# Fitting a minibinder to the sheet of an SRPBCC protein

How does a small protein grip a surface that mixes aromatic rings, short polar side chains and negative charges? It has to cover nonpolar groups without stranding polar ones away from water. That is the problem posed by this site, formed by strands and nearby loops of an SRPBCC domain-containing protein from Bacteroidota. All structures and outcomes here are predicted by a model, and none is measured.

Target sequence: MQQQDYHCSITAPISAEEAFESIANVPAWWAKHFEGSSTALHDVFTVRFGTTNVTFEITELIPGKRVVWYVTDCYLDFIEDKHEWTGTSVVWEVSADGDSTRIDMTHLGLVPQAECYGQCQAGWDDHIKNSLVKYMTEHAGMPV

Starting binder, 74 residues: MKVEVKKYGDSIYILLRAEFKDGMIAFLTAKIKKGKGRRSFISARIYISREKLENIEELKEAVEEFLKIVKKNL

In silico complex, binder last:
Amino acid sequence: MQQQDYHCSITAPISAEEAFESIANVPAWWAKHFEGSSTALHDVFTVRFGTTNVTFEITELIPGKRVVWYVTDCYLDFIEDKHEWTGTSVVWEVSADGDSTRIDMTHLGLVPQAECYGQCQAGWDDHIKNSLVKYMTEHAGMPV
Amino acid sequence: MKVEVKKYGDSIYILLRAEFKDGMIAFLTAKIKKGKGRRSFISARIYISREKLENIEELKEAVEEFLKIVKKNL
Repeated sequence: MQQQDYHCSITAPISAEEAFESIANVPAWWAKHFEGSSTALHDVFTVRFGTTNVTFEITELIPGKRVVWYVTDCYLDFIEDKHEWTGTSVVWEVSADGDSTRIDMTHLGLVPQAECYGQCQAGWDDHIKNSLVKYMTEHAGMPV
Repeated sequence: MKVEVKKYGDSIYILLRAEFKDGMIAFLTAKIKKGKGRRSFISARIYISREKLENIEELKEAVEEFLKIVKKNL
């Protein structure tokens, strides 16, 4: 049975550059409690949701096309394996889709066997398909 | 090289970050879960920030240091 990393795809009627900049503006669509910087190669940032927190380093960045958020540390308060995201990577790829832009996100290492999978899948689906889309199209994200 | 070792319950998490001369970043991570008796479960991951590995010697050094740290925590 093939184990598949979490994947989410959306399309928005904006330029690739606008989509790429929207993804990078983490506090606008994902987490109100944001520390650090999330725009340049080697930037380090932390998002917080109560006692849950995740720290990333940007390890790959091709403007308008690709950015990788590598998880260097985390504390996932709602599961027993508190550091389950550590060593995983959130991969964003931005590509043209006619006059629109397609965004693909893969969370490498977030698989159905993960303790957090149900909650993390639901969280990613909601933040990407609802919040990020609304931010990109209406400038009205719903960060938590 | 930067190394962090964190312990949570019966699990140990190890992260080694190495930045190579060409700007490539390697992260070597391990989770060690202590089992009953003498058995331990180890899962490990190597992340490399480039599509091609052009400097195998620096990676080899990072892996050697990483394995020493893993061994210390078994």

The binder meets the site with four strands. Its Leu15, Phe27 and Tyr47 gather around target Tyr70, while its Lys6, Arg17 and Lys31 pair with target Asp73, Glu57 and Asp81, respectively. Each round makes substitutions in the best binder so far, called the template, and is judged against it.

## Round 1: Y47F

What happens when Y47F removes a hydroxyl from strand 4? The design ranks lower, and the template stays.

Binder Tyr47 hydrogen-bonds to target Thr59 and Glu60 and rests against Thr59, Val68 and Tyr70. The variant has no reliable pose, but phenylalanine cannot form those hydrogen bonds, which suggests that the hydroxyl contributes.

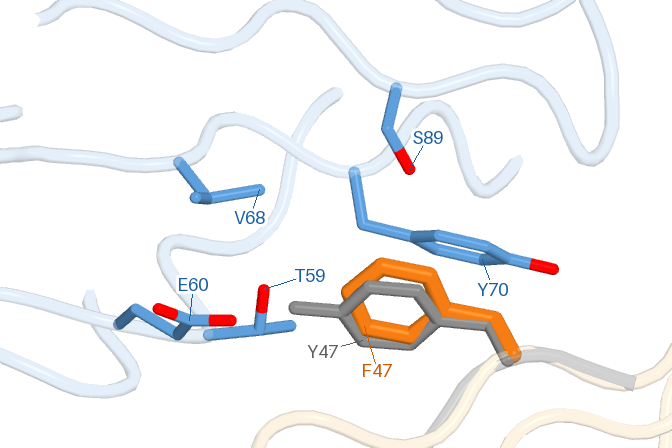
Y47F, with the old side chain in gray, the new one in orange, and target Thr59, Glu60, Val68 and Tyr70 in blue. These views use one predicted model apiece and draw its polar contacts as dashes; some don't hold up in repeat predictions, and the text doesn't count them.

## Round 2: I25V and Y47K

How does the binder fare with I25V in strand 3 and Y47K in strand 4? Computed binding goes down sharply, so neither is kept.

In the template, Ile25 lies against target His42 and Thr59. Valine shortens that side chain, while lysine replaces the ring at position 47 with a flexible, charged chain. The model cannot place this variant with confidence, and the effects of the substitutions cannot be separated.

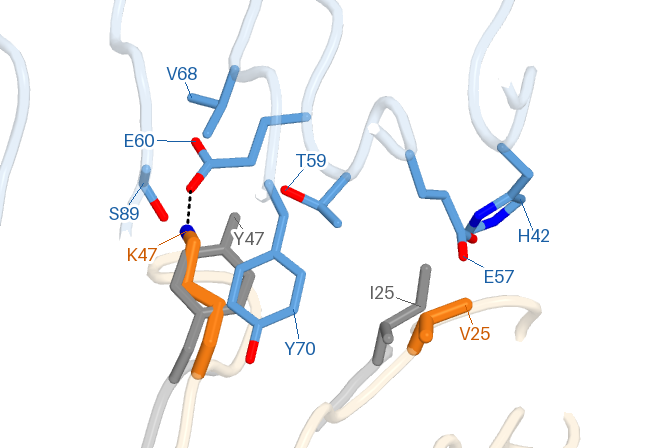
I25V and Y47K near target His42, Thr59, Glu60 and Tyr70.

## Round 3: L15I

Does moving a methyl branch with L15I, in strand 2, matter? The design ranks about the same, and the template retains leucine.

Binder Leu15 touches target Tyr70 and Thr72. Isoleucine meets target Thr86 instead, and binder Phe27 gains contact with target Glu57. The new packing may roughly repay the old.

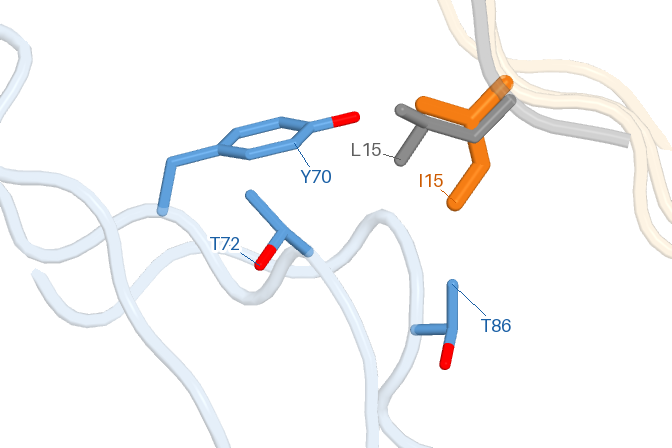
L15I beside target Tyr70, Thr72 and Thr86.

## Round 4: K6H

What does K6H do in strand 1? By the model, it makes the design less likely to bind, so Lys6 remains.

That lysine lies against target Asp73 and forms a salt bridge with it. Histidine is shorter and mostly uncharged at neutral pH, so it probably cannot sustain the pairing, although the variant's pose is uncertain.

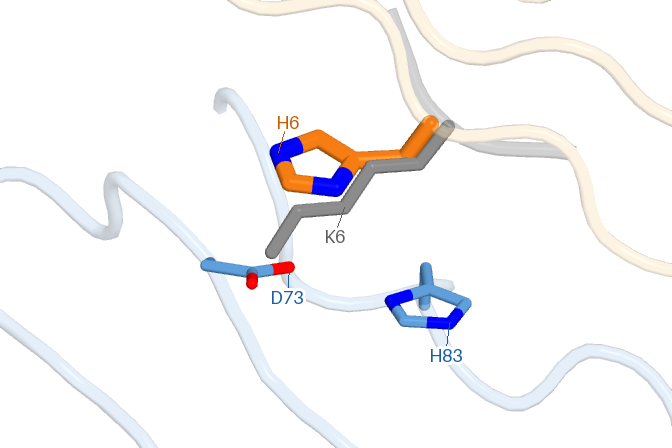
K6H with target Asp73 and His83.

## Round 5: F27V

What follows when F27V exchanges a ring for a small branched side chain in strand 3? The design is predicted to bind much more weakly and is set aside.

Binder Phe27 spans target Thr59, Tyr70 and Thr72. No dependable pose emerges with valine, which is still hydrophobic but is presumably too short to cover this patch.

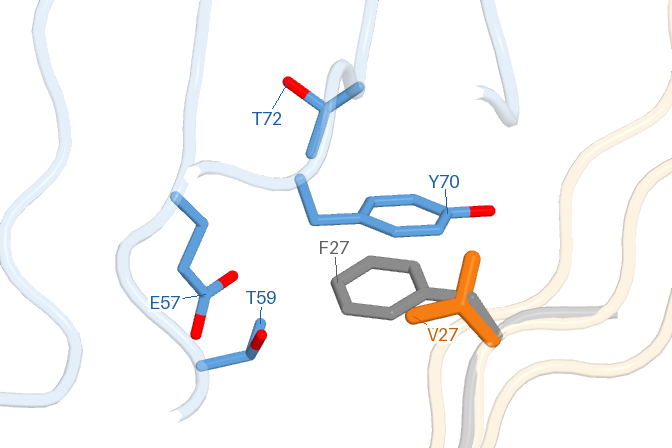
F27V laid onto the earlier design's pose, with target Glu57, Thr59, Tyr70 and Thr72.

## Round 6: Y47S

Where does Y47S, which keeps a hydroxyl without the ring, leave the design? It ranks far lower, and the template is unchanged.

The new contacts are uncertain. Serine holds its hydroxyl close to the backbone, so it likely gives up both tyrosine's reach to target Thr59 and Glu60 and its cover over Val68 and Tyr70.

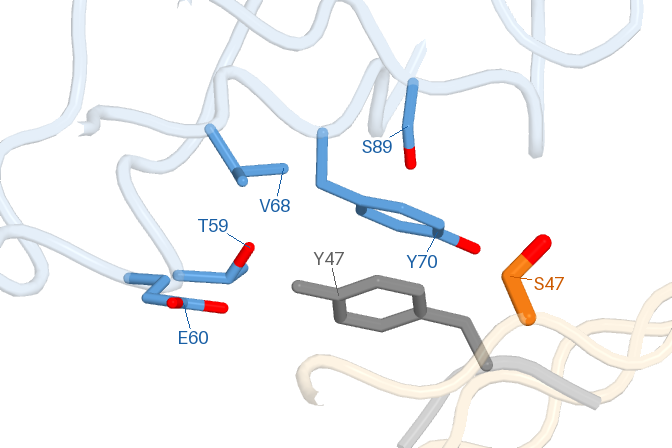
Y47S facing target Thr59, Glu60, Val68 and Tyr70.

## Round 7: Y8P and E19R

What comes of combining Y8P in strand 1 with E19R in strand 2? The modelled interaction gets weaker, and both are dropped.

Binder Tyr8 nestles against target Tyr75, Lys82 and His83 and hydrogen-bonds to His83, whereas binder Glu19 only grazes target His42. Proline removes the ring and tends to disrupt strands. That is a plausible cause, but with paired substitutions and no trustworthy pose it remains a guess.

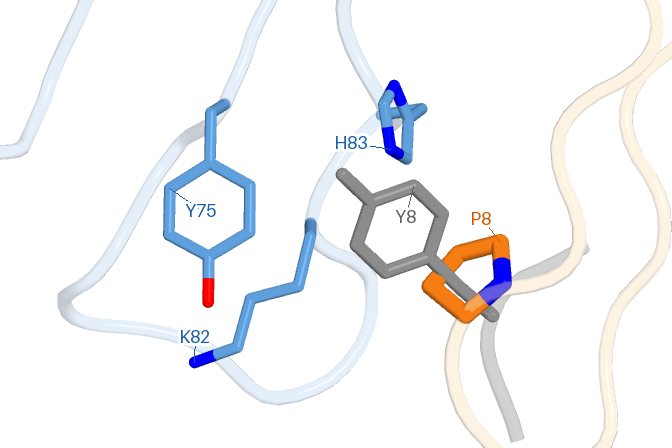
Y8P near target Tyr75, Lys82 and His83.

## Round 8: T29Q

How does the longer polar side chain of T29Q affect strand 3? Computed binding falls steeply, so the substitution is not adopted.

Binder Thr29 sits against target Gly87. Glycine has no side chain, which lets the two proteins approach closely, and glutamine may be too large for the gap. The model offers no firm pose to confirm this.

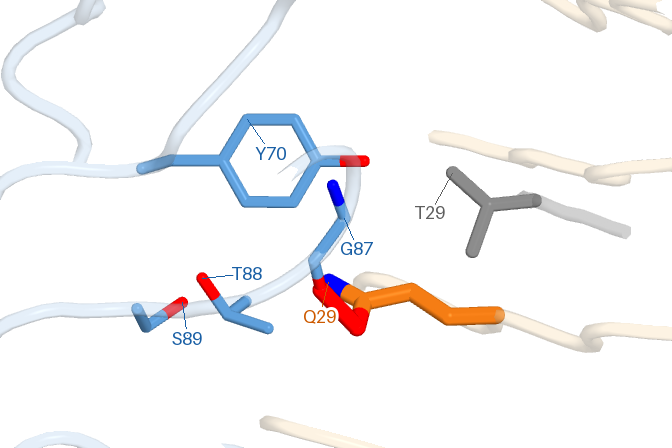
T29Q opposite target Tyr70, Gly87, Thr88 and Ser89.

## Round 9: K31A

What is the effect of K31A in strand 3? The design is far less likely to bind, by the model, and the lysine stays.

Binder Lys31 forms a salt bridge with Asp81 in a target loop. Alanine has neither the charge nor the reach for it. The variant cannot be placed reliably, but the result suggests that this bridge helps anchor the binder.

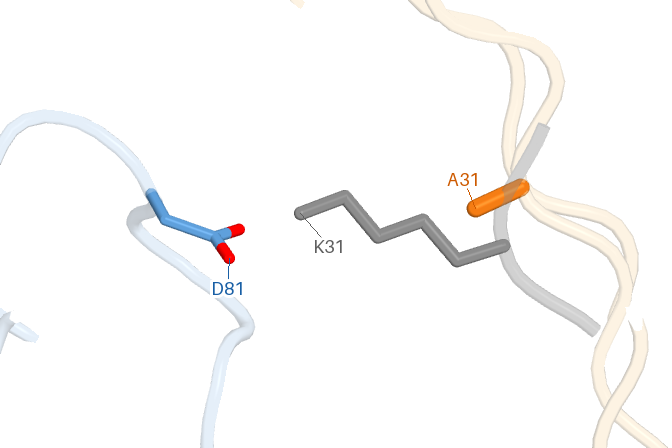
K31A laid onto the earlier design's pose, with target Asp81.

## Round 10: S11R and V63I

What happens with S11R in strand 2 and V63I in the helix? The design is predicted to bind more tightly and becomes the template, carrying both forward.

Binder Ser11 has no lasting contact with the target, but arginine reaches target Asp81, lying against it and forming a salt bridge. Binder position 63 makes no persistent contact before or after. The added bridge is the likelier explanation, though neither substitution is tested alone.

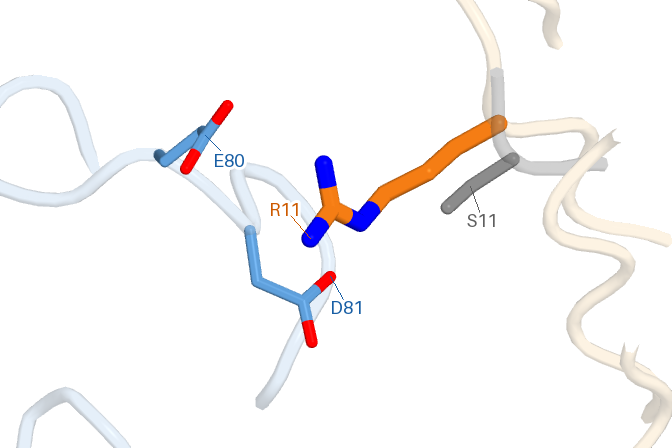
S11R beside target Glu80 and Asp81.

## Round 11: T29S

What does removing a methyl group with T29S do in strand 3? The modelled interaction gets much stronger, and Ser29 joins the template.

Where threonine presses on target Gly87, serine only brushes Gly87 and Tyr70. Binder Leu15 also regains the contact with target Tyr70 seen in the starting design. Together with the glutamine result, this suggests that a smaller residue here lets its neighbours settle against the target.

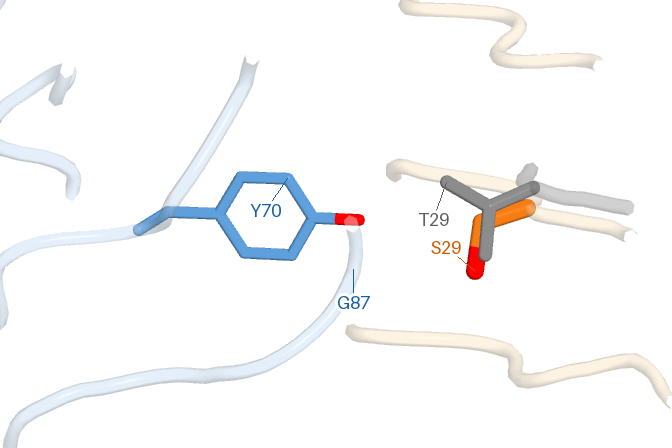
T29S with target Tyr70 and Gly87.

## Round 12: F27A

How does this template respond to F27A? The variant ranks lower and is not kept.

Alanine still touches target Tyr70 but loses Thr59 and Thr72, and the binder shifts. Binder Lys2 now pairs with target Glu57, while binder Tyr8 and Tyr13 gain hydrogen bonds to target Asp73 and the His83 backbone, respectively. These apparently fail to offset the losses, which also include binder Tyr8 against target Tyr75, binder Ile25 against target His42, and the hydrogen bond from binder Tyr47 to target Thr59.

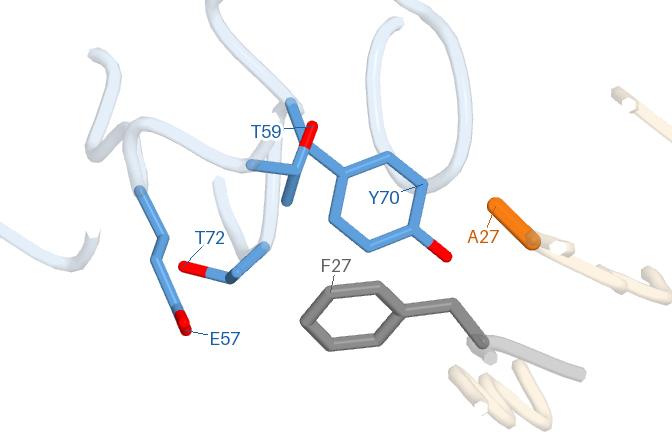
F27A facing target Glu57, Thr59, Tyr70 and Thr72.

## Round 13: K52L

Does K52L, in a binder loop, make a difference? Computed binding goes down, so the template keeps Lys52.

Neither lysine nor leucine holds a stable contact with the target, and the contacts do not explain this result.

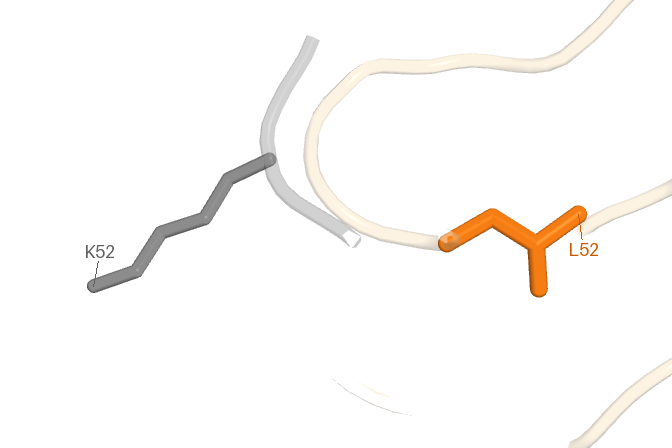
K52L, with the old binder laid onto the new pose and no target residue close enough to draw.

## Round 14: F27S and R45S

What results from F27S in strand 3 together with R45S in strand 4? The design is predicted to bind far more weakly, and both are discarded.

Of the ring's target partners, binder Ser27 retains only Tyr70. Binder Arg45 skims target Thr86, Gly87, Thr88 and Gly109 in this template, and serine gives up even that. The binder moves, making new contacts with target Thr72, Asp73 and Thr86 but suffering the same losses at target Tyr75, His42 and Thr59 as with F27A. The resemblance points to the missing ring, though R45S may contribute.

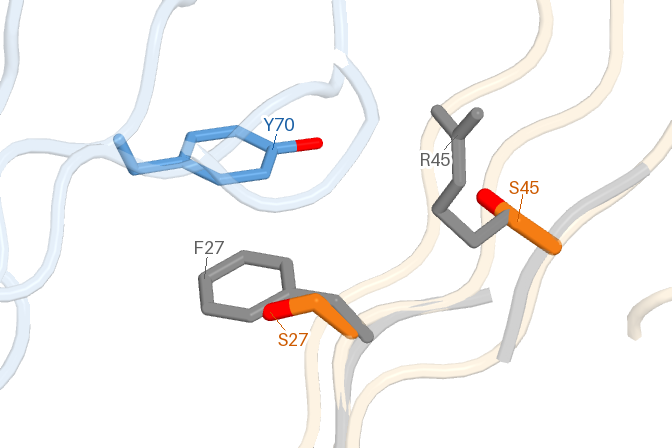
F27S and R45S with target Tyr70, the old binder laid onto the new pose.

## Round 15: R17K and F27A

What if R17K in strand 2 accompanies F27A? The design ranks far lower, leaving the template as it is.

Binder Lys17 preserves the salt bridge to target Glu57, while binder Ala27 again touches only target Tyr70. The pose shifts, with the same new contacts as in round 14. Binder Leu15 and Tyr8 leave target Tyr70 and Tyr75, respectively, and binder Tyr47 loses its hydrogen bond to target Thr59. The drop exceeds that of F27A alone, suggesting that R17K adds a cost.

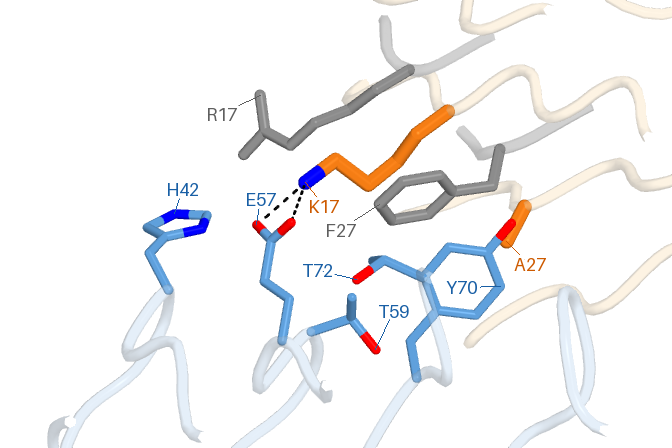
R17K and F27A near target His42, Glu57, Thr59, Tyr70 and Thr72.

## Round 16: R17K

What does R17K do by itself? The modelled interaction gets weaker, so arginine stays.

Either residue forms a salt bridge with target Glu57, so the contacts leave the difference unexplained. Arginine's broad, flat charged group may offer better hydrogen-bond geometry than lysine's amine.

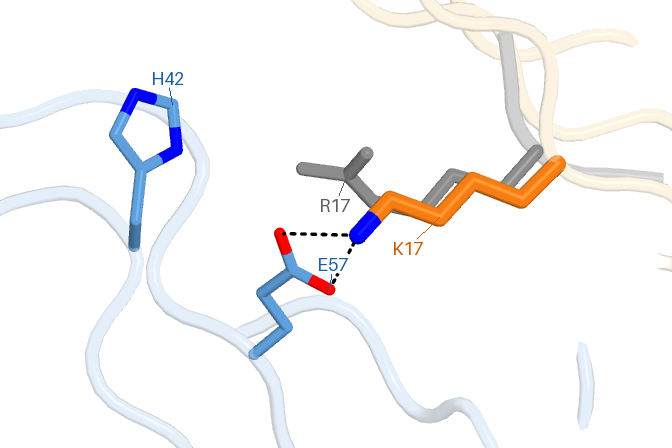
R17K beside target His42 and Glu57.

## Round 17: Y47V

How does a compact hydrophobic residue, introduced by Y47V, fare in strand 4? By the model, the design is much less likely to bind, and it is set aside.

Valine touches target Tyr70 but loses the packing against Thr59 and Val68 and the hydrogen bonds to Thr59 and Glu60. Binder Phe27 also parts from target Thr72. Hydrophobic character alone seems insufficient here.

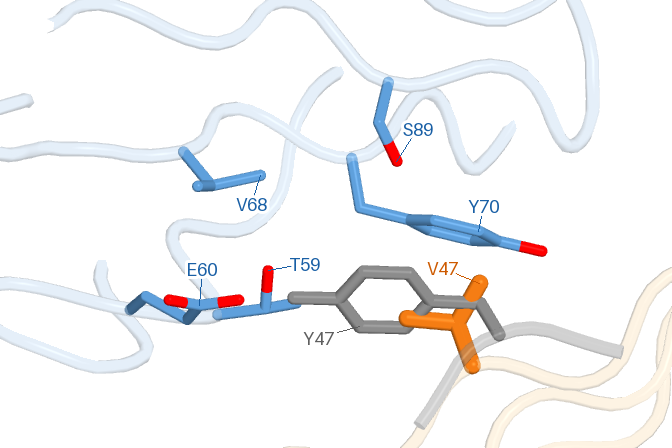
Y47V with target Thr59, Glu60, Val68 and Tyr70.

## Round 18: Y13T and Y47M

What follows from Y13T in strand 2 and Y47M in strand 4? Computed binding goes down a long way, and neither is carried forward.

Binder Thr13 touches target His83 and Thr86 but lacks tyrosine's hydrogen bond to Asp81. Binder Met47 covers target Thr59 and Tyr70 without the former hydrogen bonds or the Val68 contact. Binder Lys31 trades its salt bridge to target Asp81 for hydrogen bonds to the His83 and Glu84 backbone, and binder Tyr8 picks up target Lys82. The lost polar links may explain the fall, but each substitution's share is unknown.

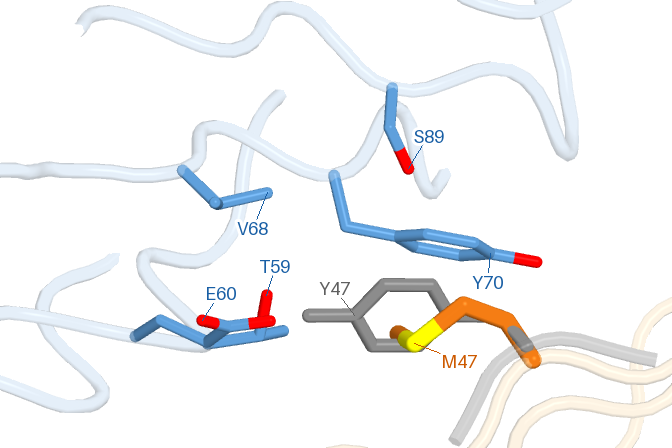
Y47M near target Thr59, Glu60, Val68 and Tyr70.

## Round 19: Y8N and K31E

How do Y8N in strand 1 and K31E in strand 3 act together? The design ranks far lower, and the template stands.

Asparagine removes the ring that lies against target Tyr75 and His83, and glutamate puts a negative charge where lysine pairs with target Asp81. Repulsion would be consistent with the K31A result, but the pose is unresolved and either substitution could contribute.

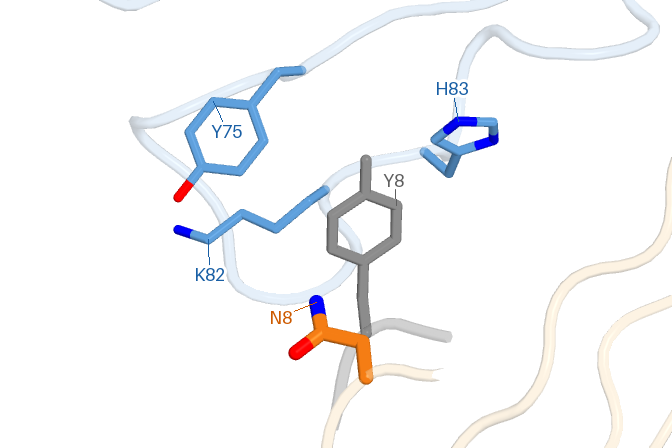
Y8N laid onto the earlier design's pose, with target Tyr75, Lys82 and His83.

## The resulting design

The best design is the template from round 11, which carries S11R, T29S and V63I. It ranks far higher than the starting binder, and its interface is predicted with confidence.

Final sequence: MKVEVKKYGDRIYILLRAEFKDGMIAFLSAKIKKGKGRRSFISARIYISREKLENIEELKEAIEEFLKIVKKNL

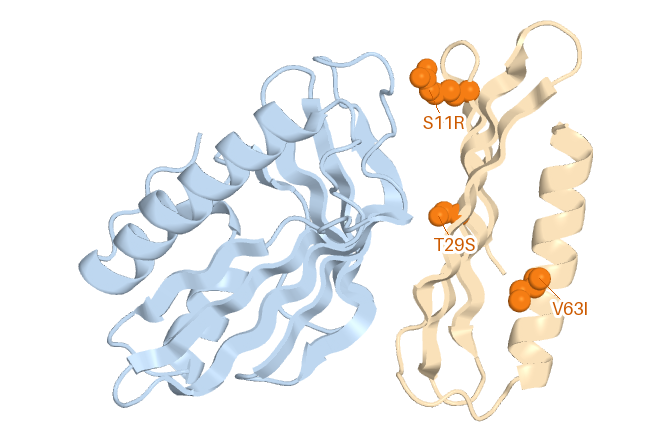
The whole final complex, with the target in pale blue, the binder in pale orange and the side chains that differ from the start as orange spheres.

## What this target wants from a binder

The predictions favor an aromatic core around target Tyr70 and Thr59. Binder Phe27 supplies broad cover, and Tyr47 supplies both a ring and a hydroxyl, with Leu15 and Ile25 packing alongside. Isoleucine is tolerated at position 15. At position 29, opposite target Gly87, small serine is preferred to threonine, and glutamine fares worst.

Around that core, the model favors positive side chains facing the target's acids: binder Lys6 at target Asp73, Arg17 rather than lysine at target Glu57, and Lys31, probably aided by Arg11, at target Asp81. Binder Tyr8 and Tyr13 engage the target loop around His83 and look worth keeping, though they are changed only alongside other substitutions.

The predictions argue against shrinking the core aromatics, crowding position 29, and removing or reversing the charges that meet the target's acidic residues.